The binder covered a largely hydrophobic helix on a STAS/SEC14 domain-containing protein from Polyangium, together with nearby loops, a short stretch of strand and the charged start of another helix.

Target sequence: MDDTWERVGTHWNRFEAPDLLHTRAVGPISRDEFATALDVIELHAKQGPIFWLVDLTHLDGIAPEARRLLSERDARAFLRGIVLIGGGFSQRVLATLAIKAVRLFWRHKTHVPFVFLADEREARAWIEAERRARPGPHASAGQRADGAAGKEL

The starting design was a 93-residue minibinder: SNDDANGRASATQELIVPDPDGDDGGDREYLLKIRLEYDAATRTFLLSVRKTDADGNVKDRSKTVPQEPDQDVDDPDQEQPPLDHLDELIYAN

In silico complex, binder last:
Amino acid sequence: MDDTWERVGTHWNRFEAPDLLHTRAVGPISRDEFATALDVIELHAKQGPIFWLVDLTHLDGIAPEARRLLSERDARAFLRGIVLIGGGFSQRVLATLAIKAVRLFWRHKTHVPFVFLADEREARAWIEAERRARPGPHASAGQRADGAAGKEL
Amino acid sequence: SNDDANGRASATQELIVPDPDGDDGGDREYLLKIRLEYDAATRTFLLSVRKTDADGNVKDRSKTVPQEPDQDVDDPDQEQPPLDHLDELIYAN
């Protein structure tokens, strides 16, 4: 089993091969904890950008430096979509402010799609639809129409 | 952590952001404190921004926005109209 939950402070990360990091936020996210998540994403995105699924249910704040960390890294190089689930009014506002702040200060560096969905089931359906619509390098080995079906056999 | 008690909700986020003019004279940074409040008794939002520059100079701006009649503040997919004014408050002169 390659997919294990790893604890970072009070938060949990699980890389789901080949292209998904799943984060469950619990309490406030520090600068270093946010940087750790980005480091994991960049490590796994060497062959193409990956998805980031974030559960906001127990989120209680984001360090002020977090936007700077995201802006200093070229998010398009390692992220192809961020899916945000759970949370109430306060958590969703926190996440929306982070998104809008990113767009206000880096028009030329960050256009990663963000979506808010109700739960993990909807998030996984959205990710699967994105995989089908825009196959990444990981999917081309087994899912390309001309690579597998065109040669028949 | 949130204030979803009957009648009021709020969220506050602090962000450290670069000087919008880039790095012409250095590596200056601003602290933004952004707060959105909702008051169900008045059916209004209050969006507030405090901008503190590296020298400690503070500028405060806010905007009150009435809730639209069919707006649902708990809908995760619904646009949050008060936050559409955020760049106006950050960059206003």

All structures and binding outcomes described here were computed, not measured.

## Mutant 1: Gln13

The binder received tyrosine in place of Gln13, a first-strand residue that hydrogen-bonded to the backbone of target Ile62 and lay against Leu94 and Leu97. This mutant showed essentially unchanged predicted binding and was not kept. The tyrosine retained both leucine contacts, reached target Ala98 and hydrogen-bonded to Arg67 instead, while binder Leu15 met target Phe105. The gains may simply have offset the lost backbone bond.

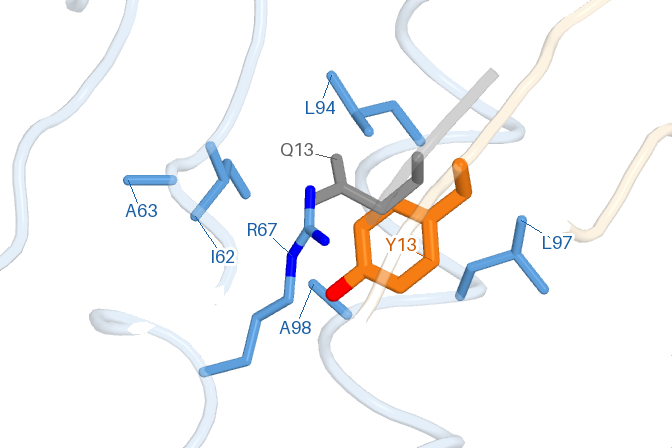
Tyrosine (orange) in place of Gln13 (gray), with target residues including Ile62, Arg67, Leu94 and Leu97 in blue. The close-ups each come from a single predicted structure, whose polar contacts are dashed; the text follows the consensus of the predictions, so the two can differ.

## Mutant 2: Ile90

Glutamate went in place of Ile90, which grazed target Leu104 and Phe105 from the binder's helix. With it installed, the binder was predicted to be inferior to the start. No reliable bound structure emerged, but a charge beside those hydrophobic residues was plausibly unfavorable.

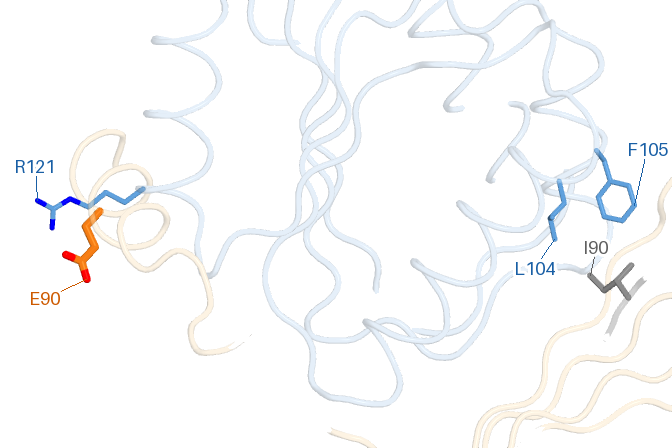
Glutamate in place of Ile90, overlaid on the earlier pose near target Leu104, Phe105 and Arg121.

## Mutant 3: Ala11 and Gln13

This mutant combined leucine in place of Ala11, which sat against target Ser90 and Val93, with glutamate in place of Gln13, the partner of target Ile62, Leu94 and Leu97. The result was a looser predicted binder than the start, and its placement was uncertain. Crowding by leucine or partial burial of the charge could have been responsible, but neither mutation was tested alone.

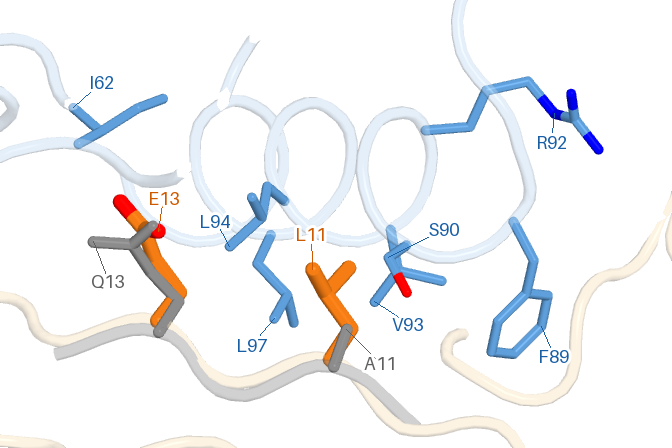
Leucine in place of Ala11 and glutamate in place of Gln13, overlaid on the earlier pose near target Ile62, Ser90, Val93 and Leu94.

## Mutant 4: Asp87

The binder's helix took valine in place of Asp87, which rested on target Leu104. The mutation weakened predicted binding and was dropped. With no dependable model of the complex, the cause remained unclear, although a hydrophobic neighbor was evidently not enough to make valine suitable.

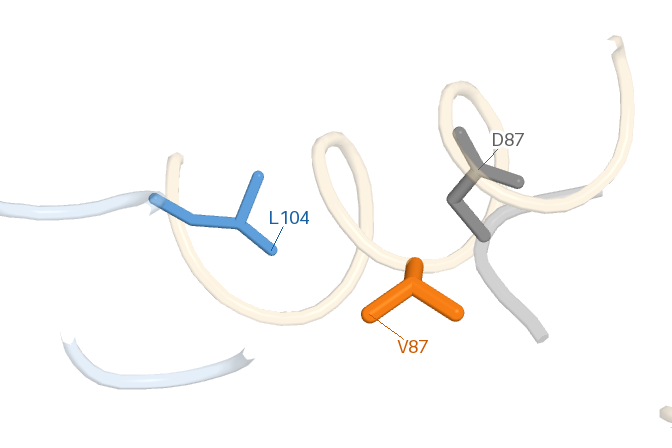
Valine in place of Asp87, beside target Leu104.

## Mutant 5: Leu83

Glutamine was put in place of Leu83, a binder helix residue nestled against target Thr96, Leu97 and Lys100. For predicted binding this was harmful, so leucine stayed. The mutant could not be positioned with confidence; a polar amide was probably a poor substitute on this mostly nonpolar patch.

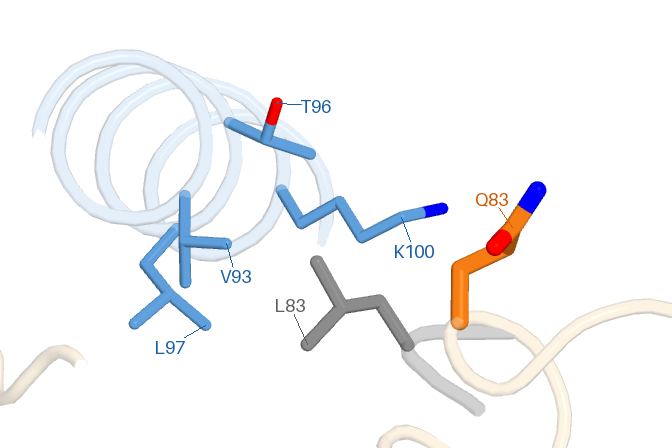
Glutamine in place of Leu83, overlaid on the earlier pose with target Val93, Thr96, Leu97 and Lys100.

## Mutant 6: Glu14

The binder's first strand carried isoleucine in place of Glu14, which touched target Pro64. This variant showed poorer computed binding than the start and had no well-defined bound arrangement. Isoleucine generally suits both strands and nonpolar neighbors, so the known contact did not explain the loss.

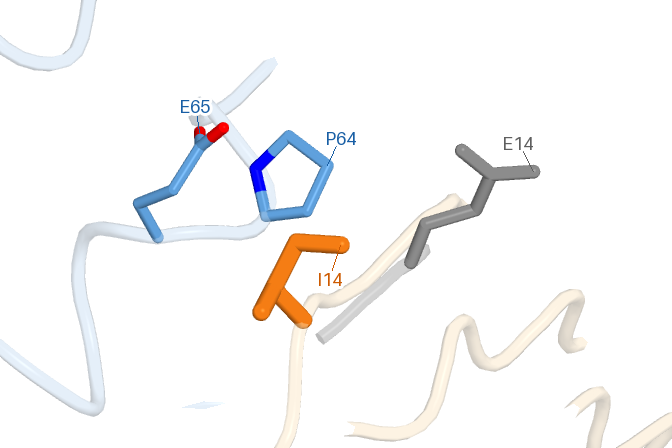
Isoleucine in place of Glu14, overlaid on the earlier pose beside target Pro64 and Glu65.

## Mutant 7: Tyr91

Histidine went in place of Tyr91, which only brushed target Leu104 and Phe105 from the binder's helix. With histidine installed, the binder was predicted to be superior, and it became the best design so far. The new side chain made no consistent contact with the target, leaving the gain unexplained.

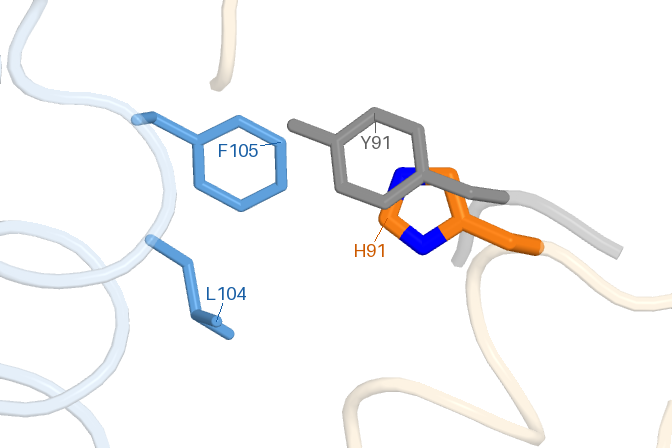
Histidine in place of Tyr91, near target Leu104 and Phe105.

## Mutant 8: Asp74 and Asp77

A binder loop received glutamate in place of Asp74 and isoleucine in place of Asp77. The former aspartate skimmed target Arg92, while the latter hydrogen-bonded to the backbone of target Ala118, close to the like charge of Glu122. The resulting binder was predicted to be far looser than the best design so far. Its contacts could not be trusted and the two effects could not be separated, though a changed loop shape was one possibility.

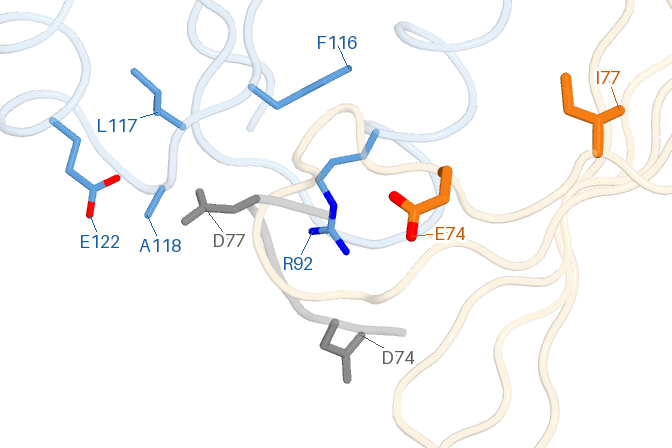
Glutamate in place of Asp74 and isoleucine in place of Asp77, overlaid on the earlier pose near target Arg92, Ala118 and Glu122.

## Mutant 9: Ile16

The first strand took glutamine in place of Ile16, which lay against target Pro64 and Glu65 and shared a backbone-to-backbone hydrogen bond with that proline. The mutation weakened modelled binding and was set aside. Glutamine hardly reached the proline, and the bond was gone. Binder Gln13 and Pro18 lost packing against target Ile62 and Arg67, respectively, although binder Leu15 gained target Arg67 and binder Leu83 gained target Val93. The strand-favoring isoleucine had probably helped hold the backbone in position.

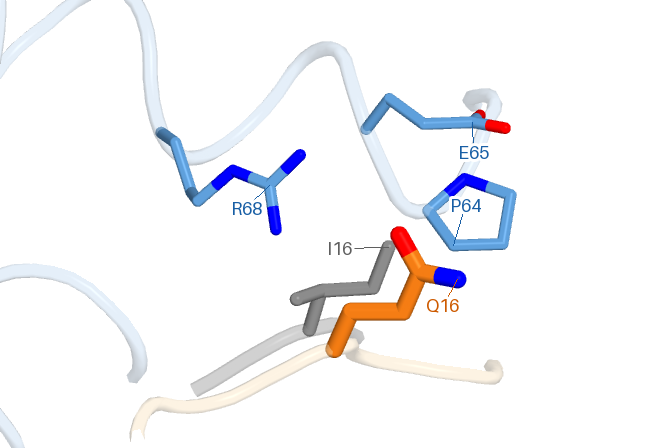
Glutamine in place of Ile16, with target Pro64, Glu65 and Arg68.

## Mutant 10: Ser10 and Val17

This mutant had glutamine in place of Ser10 and phenylalanine in place of Val17, both in the first strand. The serine had a backbone hydrogen bond with target Ser90, and the valine touched target Phe105. For predicted binding the pair was largely inconsequential, and neither was retained. The backbone bond survived, and the new ring reached target Arg67 and Ala101 as well as Phe105. Either the broader contact added little or the two mutations offset each other.

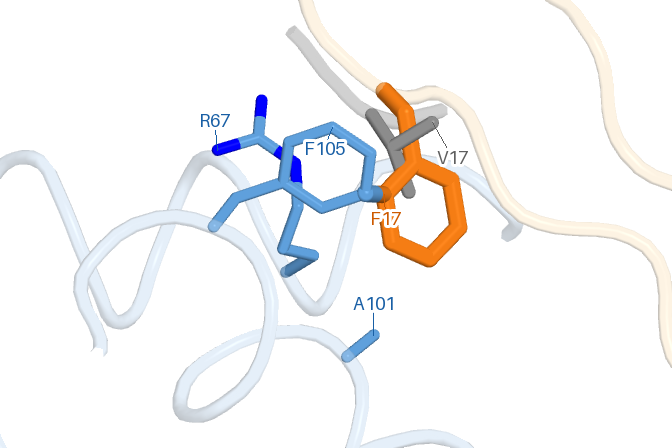
Phenylalanine in place of Val17, with target Arg67, Ala101 and Phe105.

## Mutant 11: Asp77

Serine was put in place of Asp77, the loop residue bonded to the backbone of target Ala118 near Glu122. The serine variant showed better predicted binding and was carried forward. Serine lost that bond and only grazed target Phe116, while binder Leu15 gained contact with target Leu97. Relief of charge repulsion was a likely reason. Isoleucine had also removed this charge in mutant 8, where its bulk or the accompanying mutation may have outweighed any benefit.

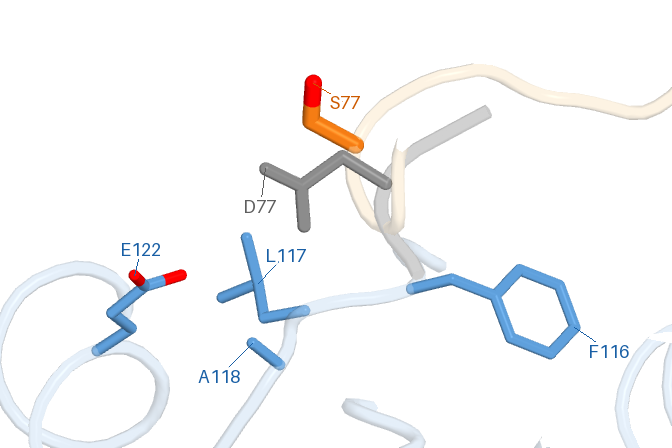
Serine in place of Asp77, near target Phe116, Leu117, Ala118 and Glu122.

## Mutant 12: Ile34

The binder's second strand received valine in place of Ile34, which leaned on target Leu97. With valine installed, the binder was computed to be superior and became the best design so far. Valine kept that contact, binder Leu15 lost its own with the same leucine, and binder Gln80 gained a hydrogen bond to the backbone of target Phe89. The smaller side chain may have let the surfaces settle together differently.

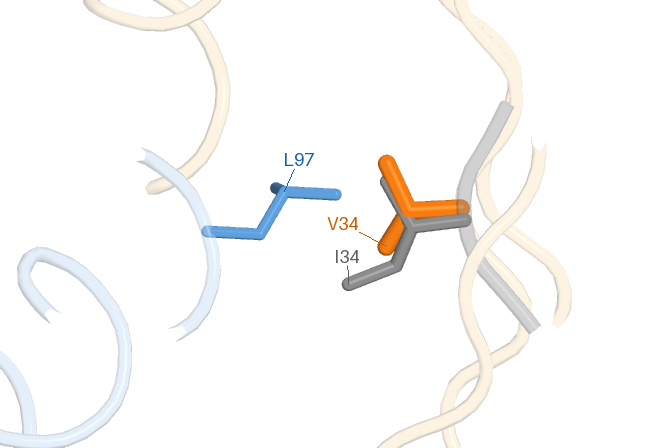
Valine in place of Ile34, beside target Leu97.

## Mutant 13: Asp87

Under evaluation here was glycine in place of Asp87, the helix residue resting on target Leu104. The mutant was predicted to bind about as tightly as the best design so far, and was not adopted. Glycine scarcely touched the leucine, suggesting that the aspartate contact mattered little. The earlier loss with valine may therefore have come from its branched shape.

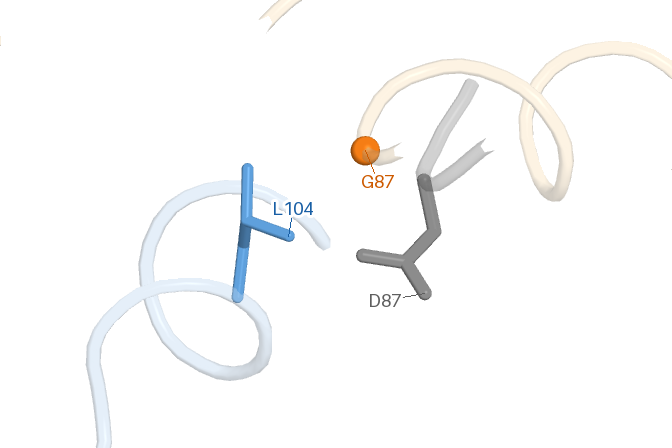
Glycine in place of Asp87, beside target Leu104.

## Mutant 14: Tyr38

Threonine went in place of Tyr38, a second-strand residue lying against target Phe89. The mutation greatly weakened predicted binding and was discarded. No convincing complex was obtained, but threonine was probably too short to replace the contact between aromatic rings, and the binder's own packing may also have suffered.

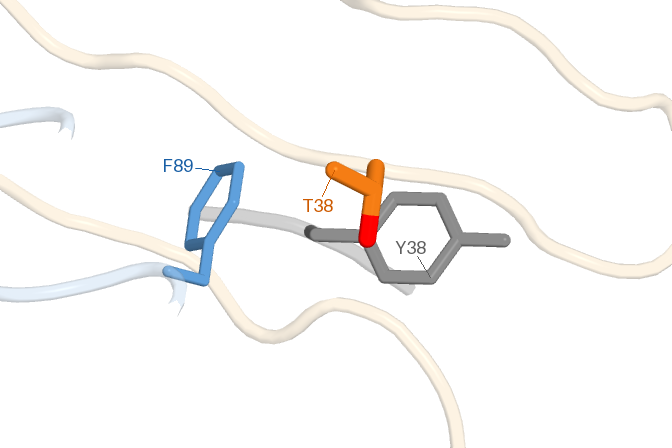
Threonine in place of Tyr38, beside target Phe89.

## Mutant 15: Leu36

The same strand took serine in place of Leu36, which contacted target Phe89 and Val93. For modelled binding this was very harmful, and leucine was retained. The mutant's position on the target was unresolved. A small polar residue presumably left this hydrophobic patch poorly covered.

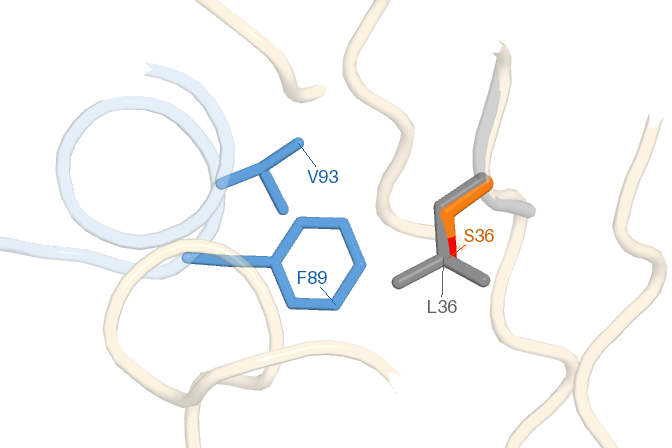
Serine in place of Leu36, overlaid on the earlier pose with target Phe89 and Val93.

## Mutant 16: Gln80 and His91

This mutant paired leucine in place of Gln80 with tyrosine in place of His91, restoring the starting residue there. The loop glutamine touched target Phe89, Arg92 and Val93 and bonded to the Phe89 backbone, while the histidine just brushed target Leu104. The double mutant showed better predicted binding, and both mutations were kept.

Leucine held the same neighbors without the hydrogen bond, tyrosine settled against target Leu104, and binder Leu83 lost contact with target Leu97 and Lys100. Leucine plausibly suited the hydrophobic patch better, and histidine had earlier outperformed tyrosine, but the leucine was never tested alone.

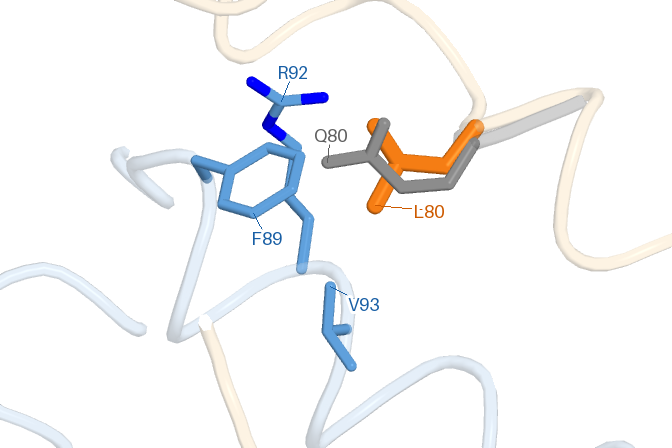
Leucine in place of Gln80, with target Phe89, Arg92 and Val93.

## Mutant 17: Pro76

The binder loop received aspartate in place of Pro76, which sat against target Gly86 and Ala118. With aspartate installed, the binder was predicted to be far inferior to the best design so far, and its contacts were uncertain. Losing proline's rigidity, or adding charge to an already acidic loop, could have accounted for this.

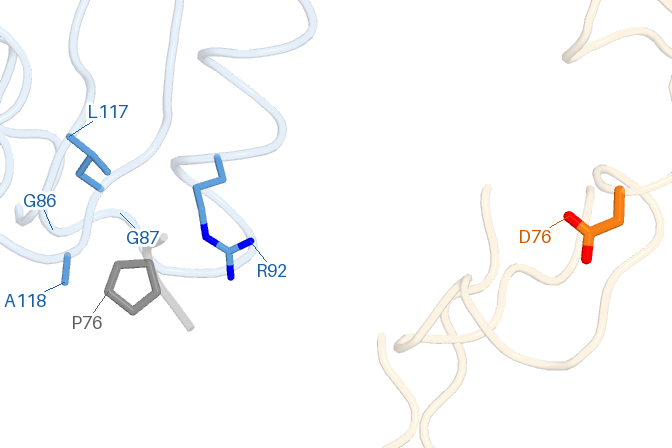
Aspartate in place of Pro76, overlaid on the earlier pose near target Gly86, Arg92 and Ala118.

## The best design and what the predictions favored

Mutant 16 was the best design overall: SNDDANGRASATQELIVPDPDGDDGGDREYLLKVRLEYDAATRTFLLSVRKTDADGNVKDRSKTVPQEPDQDVDDPSQELPPLDHLDELIYAN

It differed from the start by valine in place of Ile34, serine in place of Asp77 and leucine in place of Gln80. Its predicted binding was far better, and its interface was modelled with confidence.

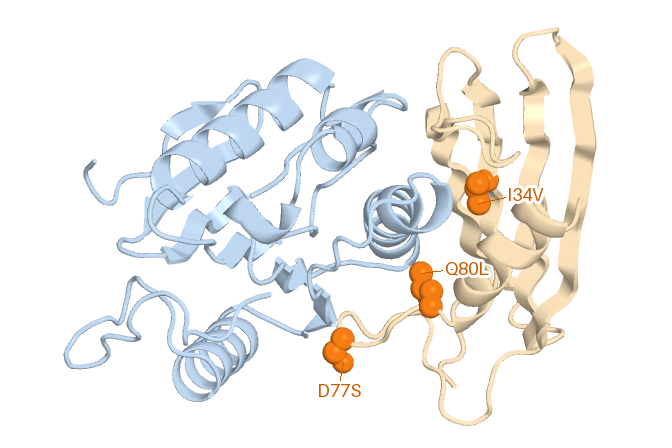
The final complex, with the target pale blue, the binder pale orange and side chains that differ from the start as orange spheres.

The predictions favored hydrophobic cover for the target helix around Phe89, Val93 and Leu97. On the binder, that meant leucine at 36 and 83, an aromatic ring at 38, valine over isoleucine at 34, and probably leucine at 80. Along the first strand, Ile16 was preferred to glutamine for the backbone pairing with target Pro64, while position 13 accepted glutamine or tyrosine.

In the binder loop, the predictions favored proline at 76 and a small, neutral serine at 77, near target Ala118 and Glu122. The final model also had backbone hydrogen bonds from this loop to target Arg92, and salt bridges from binder Glu29 and Asp84 to target Arg68 and Lys100, respectively, although no mutation tested these directly.

The changes to avoid, by these predictions, were chiefly small polar residues at binder positions 36 and 38 and aspartate at 76, along with glutamine at 16 or 83 and glutamate at 90. The paired mutations at 74 and 77, and at 11 and 13, were also disfavored. Added hydrophobicity was no general remedy, since isoleucine at 14 and valine at 87 both weakened predicted binding.